Designing a nanobody against TusB

A tryptophan on one helix marks this site on the archaeal sulfurtransferase complex subunit TusB. Around it lie a tyrosine, aliphatic side chains and glutamates, with a strand close by.

Target sequence: MSTLFVIGRPLETETVLATMEGLVAKGEEVHVIFVQGGVVNAADEKLMRRMSFASSLSCLDADAEVIDGVKRVDYLGWVRLIEECEKMVSWT

Starting nanobody: QVQLVESGGGLVQAGGSLRLSCAASGYTSSIYAMGWFRQAPGKEREGVAAMFFGIDLILYADSVKGRFTISRDKGKNTVYLQMDSLKPEDTATYYCAAVLVTRSGRISVQWGQGTQVTVSS

Predicted structure:
Amino acid sequence: MSTLFVIGRPLETETVLATMEGLVAKGEEVHVIFVQGGVVNAADEKLMRRMSFASSLSCLDADAEVIDGVKRVDYLGWVRLIEECEKMVSWT
Amino acid sequence: QVQLVESGGGLVQAGGSLRLSCAASGYTSSIYAMGWFRQAPGKEREGVAAMFFGIDLILYADSVKGRFTISRDKGKNTVYLQMDSLKPEDTATYYCAAVLVTRSGRISVQWGQGTQVTVSS
């Protein structure tokens, strides 16, 4: 089972991270894409290391500054992620 | 099931304009986003513009920013792509796509049949 998390805000609480980790602990894949105001997360070195459990980390902004390991994607890249995943959860 | 019908393509001179429409019918309450892709012969399909209904987000490919505008008819499940200042490089088959999300979070993508846009120099 694979879940795509769409993150549209700064991640300032442990609740979403704990949910993601819980899915990974069950052997599920977690994919994350940062959008809009959430793109700031992709430049946060401590946070990106904290999220290394994710199967992929992507940022929907071609001009964003991102930490190594985060892939900048366009709209096509987002649709491909959606097609690869079984579920989607939004935190916006 | 959602069905998508594109229209509005055609042949136009460089610098001209076209307006594409994509009408959604069927079980439209599950639509999370609608948008446009394009594919020229021998090239990969690329994203052009999208409107995400659930999170108030509009996206454009860099190559069309400032020239193309996506919009929605609020009383109908129809999205439009206004294409201005067209270039020969915009020549492609344009596909409408809808991202569907169920209450349980299950996702799928529905594609239209495509409409041809040809821009002559």

All structures and binding outcomes here are computed by a model, and none is measured in the laboratory. Numbering runs sequentially along each chain, without an antibody scheme. Every mutation is in the nanobody, and each trial is compared with the parent sequence, the best design so far. The starting nanobody has no reliable placement on TusB, so its residues have no contacts to describe.

What happens in the first trial, with M34→L in CDR1 and L57→F in CDR2?

Prediction: Binding is about unchanged, and the parent sequence stays. Both positions remain hydrophobic, and the nanobody still finds no settled position.

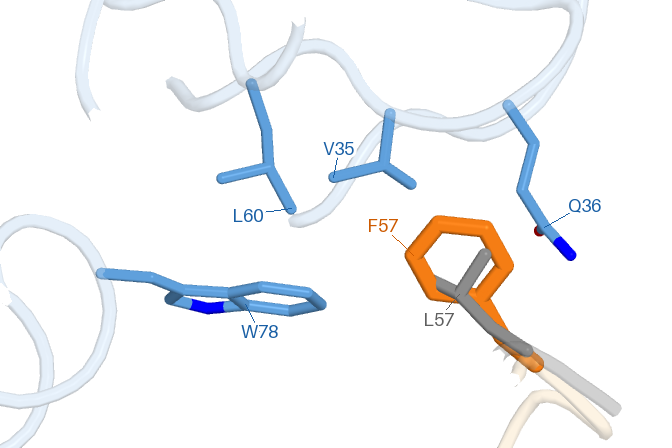
L57→F near target Q36, L60 and W78, with the old side chain gray, the new one orange and target residues blue. The close-ups each come from a single predicted structure, whose polar contacts are dashed; the discussion ignores those that don't recur across predictions.

What about A50→E in CDR2, with G105→L and I107→Q in CDR3?

Prediction: This variant is predicted to bind worse. No dependable pose emerges to explain why, though two nonpolar side chains have become polar.

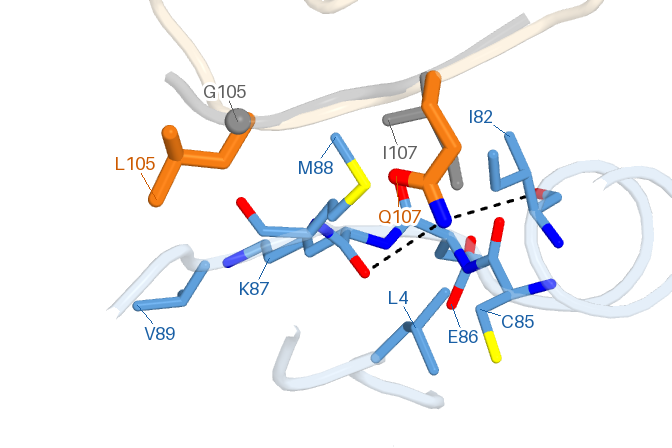
I107→Q and G105→L beside target I82, K87 and M88.

How does I55→L in CDR2 fare with G105→D in CDR3?

Prediction: The model sees no real change in binding, so neither mutation is kept. Contacts do appear: L55 makes a backbone hydrogen bond to target Q36, and D105 pairs backbone to backbone with target M88.

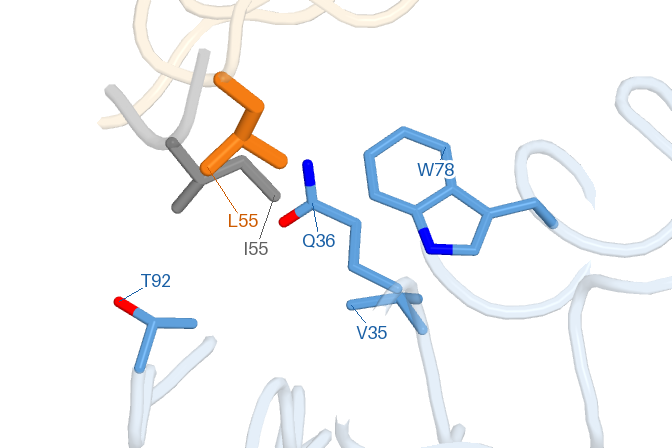
I55→L near target Q36, W78 and T92.

What follows from Y32→A and G35→K in CDR1, plus D56→N in CDR2?

Prediction: The result is a predicted loss, with no trustworthy placement. Removing a ring or putting a long, charged chain in place of glycine could each be costly.

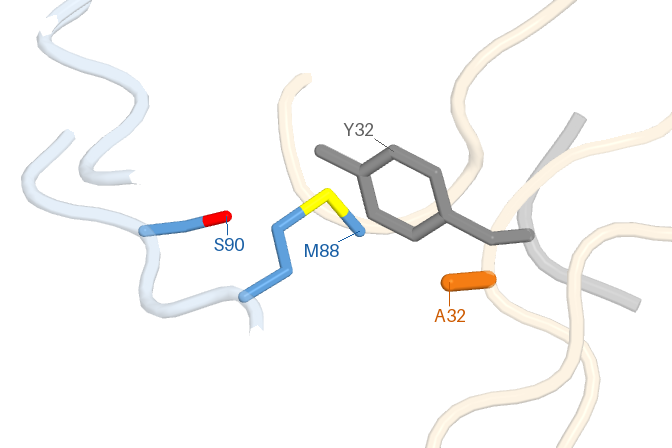
Y32→A beside target M88 and S90.

What if CDR2 takes I55→Y and L59→I, and CDR3 takes V101→T?

Prediction: Modelled binding gets worse. The pose remains uncertain, so contacts cannot single out a cause.

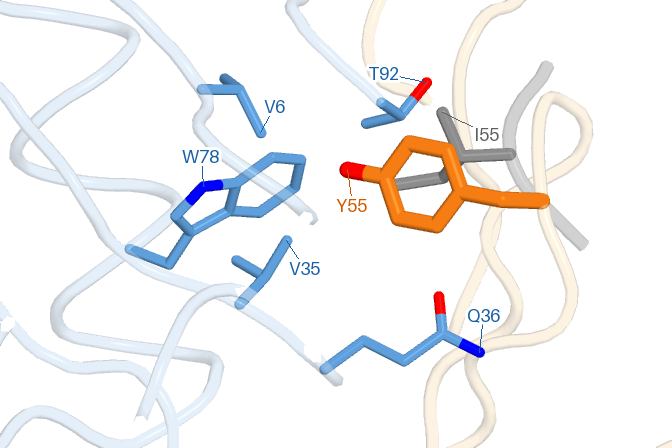
I55→Y near target Q36, W78 and T92.

How do two glutamates fare, Y32→E in CDR1 and I107→E in CDR3?

Prediction: The pair is predicted to bind worse, again without a settled pose. Added negative charge may suit this partly hydrophobic, partly acidic site poorly.

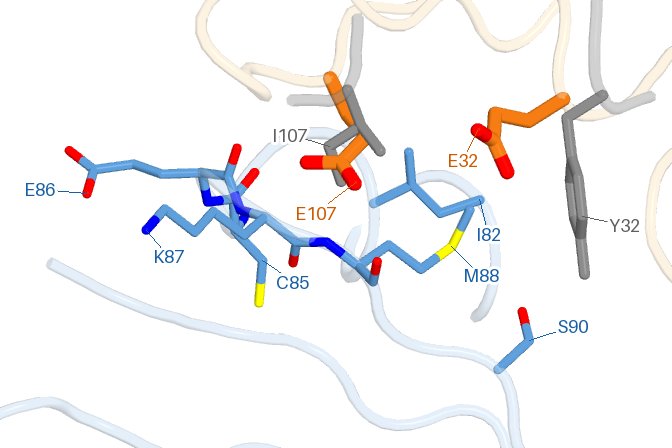
I107→E and Y32→E near target I82, E86, M88 and S90.

What comes of Y32→L, A50→L and R106→Q, one in each CDR?

Prediction: This is a predicted loss, with no firm contacts to account for it. Every variant so far that replaces Y32 has lost ground, though always alongside other mutations.

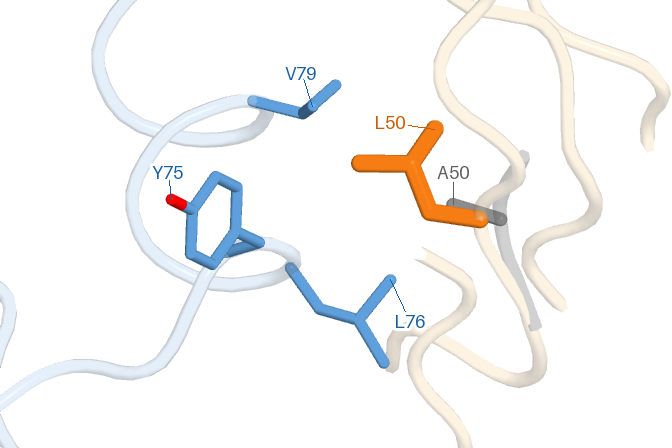
A50→L near target Y75, L76 and V79, with the old binder laid onto the new pose.

What about larger side chains, A50→I and L59→Y in CDR2 and V109→L in CDR3?

Prediction: Computed binding stays roughly level. The extra bulk brings no reliable pose, and the starting nanobody remains the parent sequence.

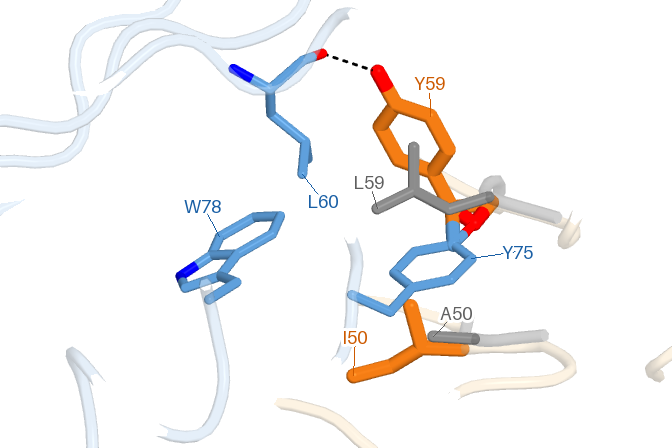
L59→Y and A50→I near target L60, Y75 and W78.

What happens when I55→L and D56→G in CDR2 join I107→V in CDR3?

Prediction: A large predicted gain makes this the new parent sequence. L55 makes a backbone hydrogen bond to target Q36 and rests against T92, while G56 grazes Q36. V107 nestles against target I82, K87 and M88 and pairs its backbone with that of E86. Valine favors extended backbones and may fit this niche better, while glycine may ease the CDR2 turn. I55→L brought no gain alongside G105→D, so the other mutations probably contribute.

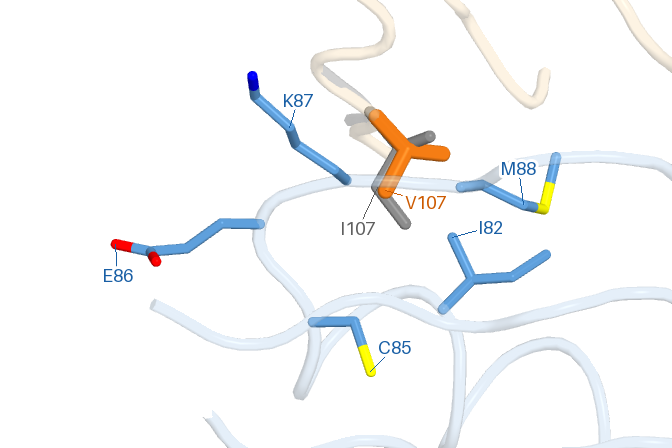
I107→V among target I82, E86, K87 and M88.

Binder G35 brushes target Y75, V99 lies against target I82, and R106 skims target E86 and K87. What do G35→D, V99→P and R106→Y do?

Prediction: The variant is predicted to bind far worse, and the pose dissolves. Aspartate may crowd the target's tyrosine, and proline may distort the base of CDR3.

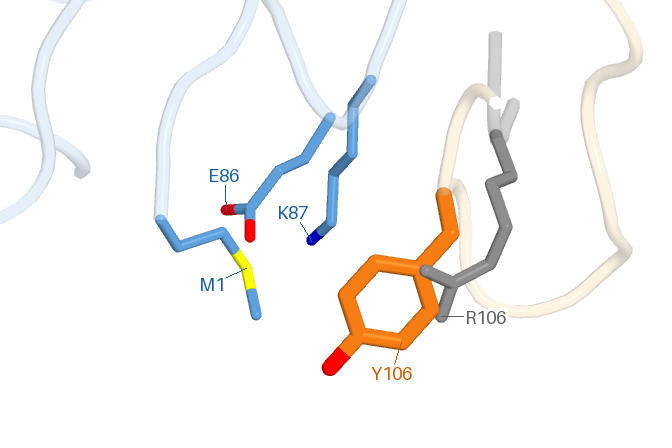
R106→Y beside target E86 and K87.

Binder Y32 leans on target M88 and hydrogen-bonds to S90, while L57 touches target Q36. What follows from Y32→R and L57→M?

Prediction: Modelled binding falls sharply, and the placement becomes unreliable. Arginine can donate hydrogen bonds, but probably cannot match a ring that both covers methionine and reaches serine.

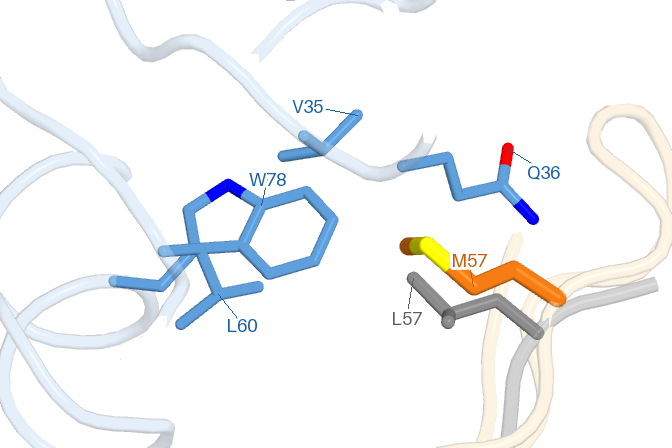
L57→M near target Q36, L60 and W78.

With Y32 on target M88 and S90, G56 just reaching target Q36, and V109 against target V79, I82 and E83, how do Y32→L, G56→Y and V109→K fare?

Prediction: They bring a large predicted loss, leaving no stable pose. Leucine lacks the hydroxyl for the bond to target S90, and lysine may put charge against hydrophobic residues, despite the nearby glutamate.

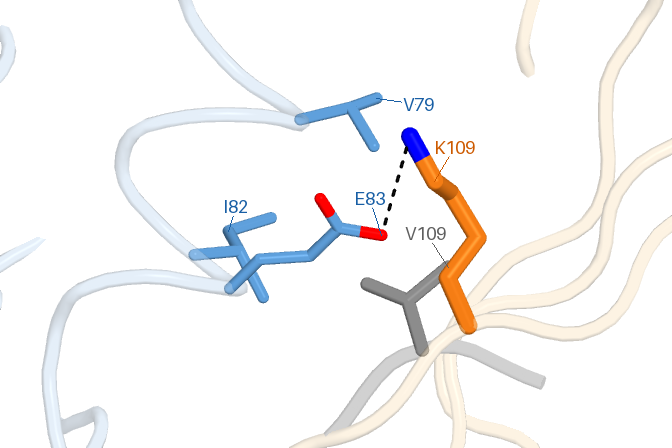
V109→K beside target V79, I82 and E83.

Binder L55 meets target Q36 and T92, while G105 and V107 pair their backbones with target M88 and E86. What about L55→I, G105→F and V107→P?

Prediction: This design is predicted to bind much worse and has no dependable placement. Proline lacks a backbone NH, so it plausibly disrupts the pairing with target E86.

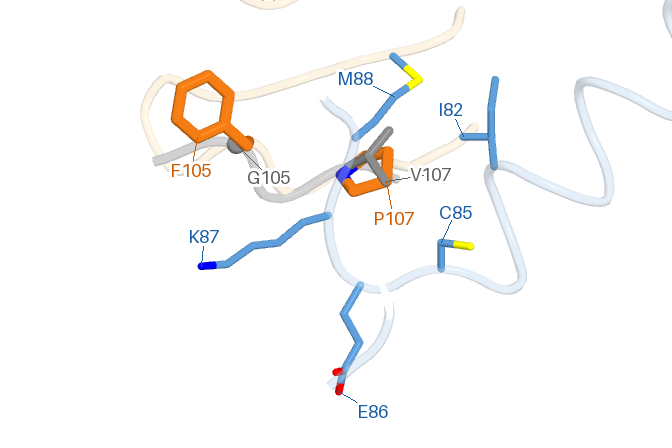
V107→P and G105→F near target E86, K87 and M88.

Binder G35 skims target Y75, F52 lies on target Y75 and W78, and V107 sits by target I82 and E86. What do G35→A, F52→T and V107→P bring?

Prediction: The predicted loss is large, and the pose is gone. Besides any cost of proline, threonine is probably too small to replace phenylalanine against the target's rings.

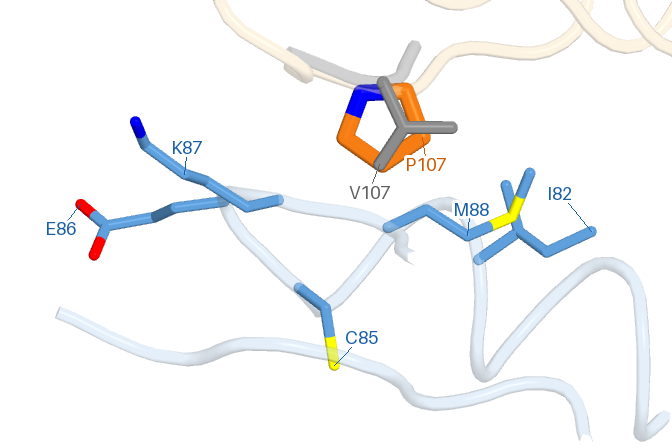
V107→P among target I82, E86, K87 and M88.

Again L55 is at target Q36, G105 at target M88 and V107 at target E86. What if they change as L55→P, G105→L and V107→P?

Prediction: Computed binding is far worse, with no settled pose. Prolines now occupy two positions that made backbone hydrogen bonds, so the loss says little about the leucine.

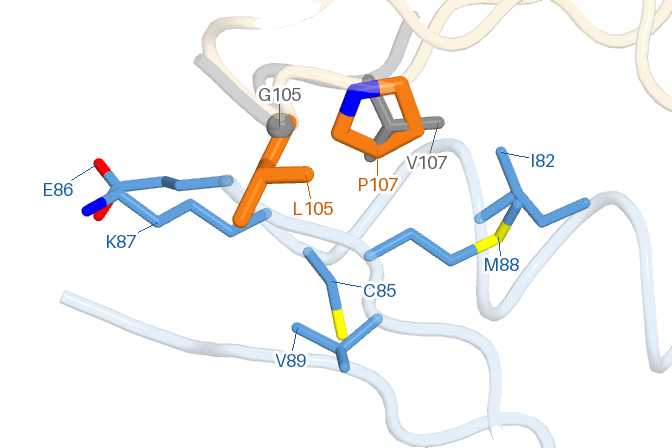
V107→P and G105→L near target E86, M88 and V89.

G105 pairs with the backbone of target M88, and V109 contacts target V79, I82 and E83. How do G105→W and V109→Y fare?

Prediction: The pair is predicted to bind far worse. No reliable placement survives, perhaps because one or both rings are too bulky to let CDR3 lie close.

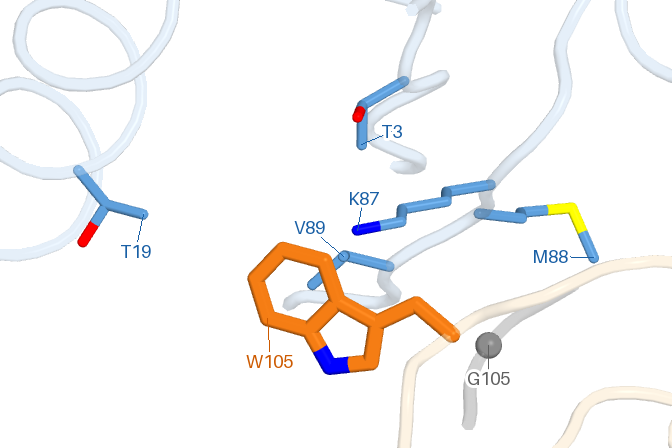
G105→W near target K87, M88 and V89.

F53 and I58 in CDR2 make no consistent target contact, and G105 has its backbone pairing with target M88. What comes of F53→Y, I58→T and G105→T?

Prediction: This is a predicted gain, and all three mutations enter the parent sequence. T105 keeps the pairing and adds contact with target V89, while Y53 and T58 stay out of steady contact. Threonine's liking for strands may help, although its effect is not isolated.

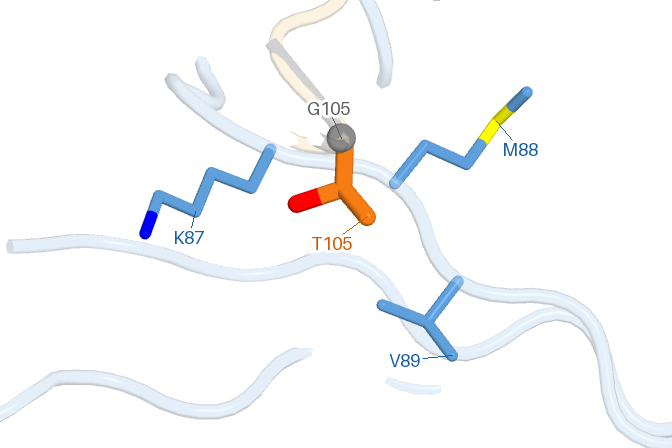
G105→T beside target K87, M88 and V89.

A33 in CDR1 has no lasting target contact, while T105 meets target M88 and V89. What happens with A33→G and T105→L?

Prediction: The design is predicted to bind far better and becomes the parent sequence. L105 keeps the backbone pairing but now lies against target K87, probably along its hydrocarbon stem. G33 makes no steady contact, yet nearby G35 gains a backbone hydrogen bond to target Y75, so losing a methyl group may let CDR1 settle. Either mutation could contribute, and leucine at 105 also appears in earlier losses, with different partners.

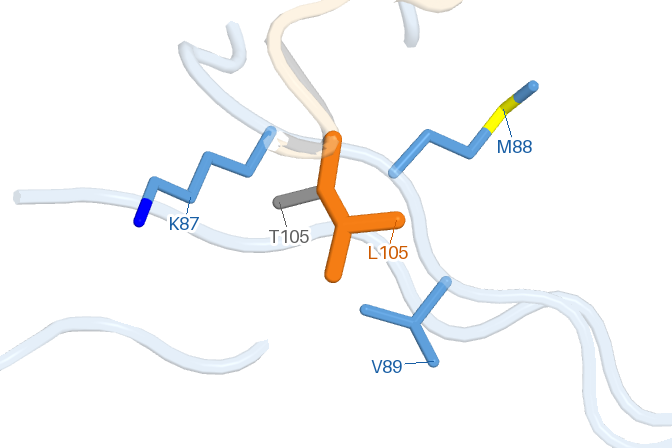
T105→L beside target K87, M88 and V89.

G56 grazes target Q36, L105 meets target K87 and M88, and V107 pairs with target E86. What do G56→D, L105→G and V107→P do?

Prediction: Modelled binding is worse, so the parent sequence stays. D56 still grazes target Q36, and G105 keeps the M88 pairing but loses the leucine's contact with K87. P107 fills the same niche without the hydrogen bond to target E86, consistent with its missing NH. New contacts, binder L55 with target W78 and a backbone hydrogen bond from binder S104 to target K87, apparently do not compensate.

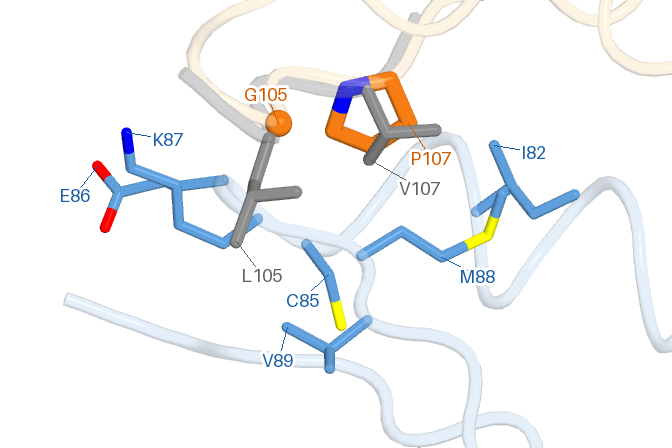
V107→P and L105→G near target I82, E86, K87 and M88.

The best design overall carries A33→G, F53→Y, I55→L, D56→G, I58→T, G105→L and I107→V. It has a confidently modelled interface and is predicted to bind far better than the start.

Final nanobody: QVQLVESGGGLVQAGGSLRLSCAASGYTSSIYGMGWFRQAPGKEREGVAAMFYGLGLTLYADSVKGRFTISRDKGKNTVYLQMDSLKPEDTATYYCAAVLVTRSLRVSVQWGQGTQVTVSS

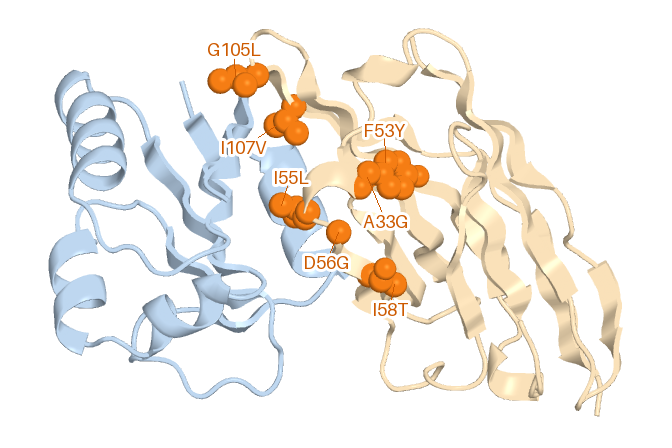
The final complex, with the target pale blue, the binder pale orange and side chains that differ from the start as orange spheres.

What does TusB want from a binder? The predictions favor hydrophobic cover for its helix. Binder F37, A50, F52, L57 and L59 gather around target Y75 and W78, while V99, V109 and W111 cover the V79 and I82 patch, with W111 also hydrogen-bonding to target E83. Beside the helix, they favor a CDR3 that pairs its backbone with target E86 and M88, using valine at 107 and leucine at 105. They also favor tyrosine at binder position 32 to reach target M88 and S90, glycine at 35 next to target Y75, and leucine at 55 by target Q36 and T92.

Mutations always come in groups here, so the cautions are inferences. The predictions argue against replacing binder Y32 or F52, and against proline at 107, large rings at 105, and charge at 35, 107 or 109.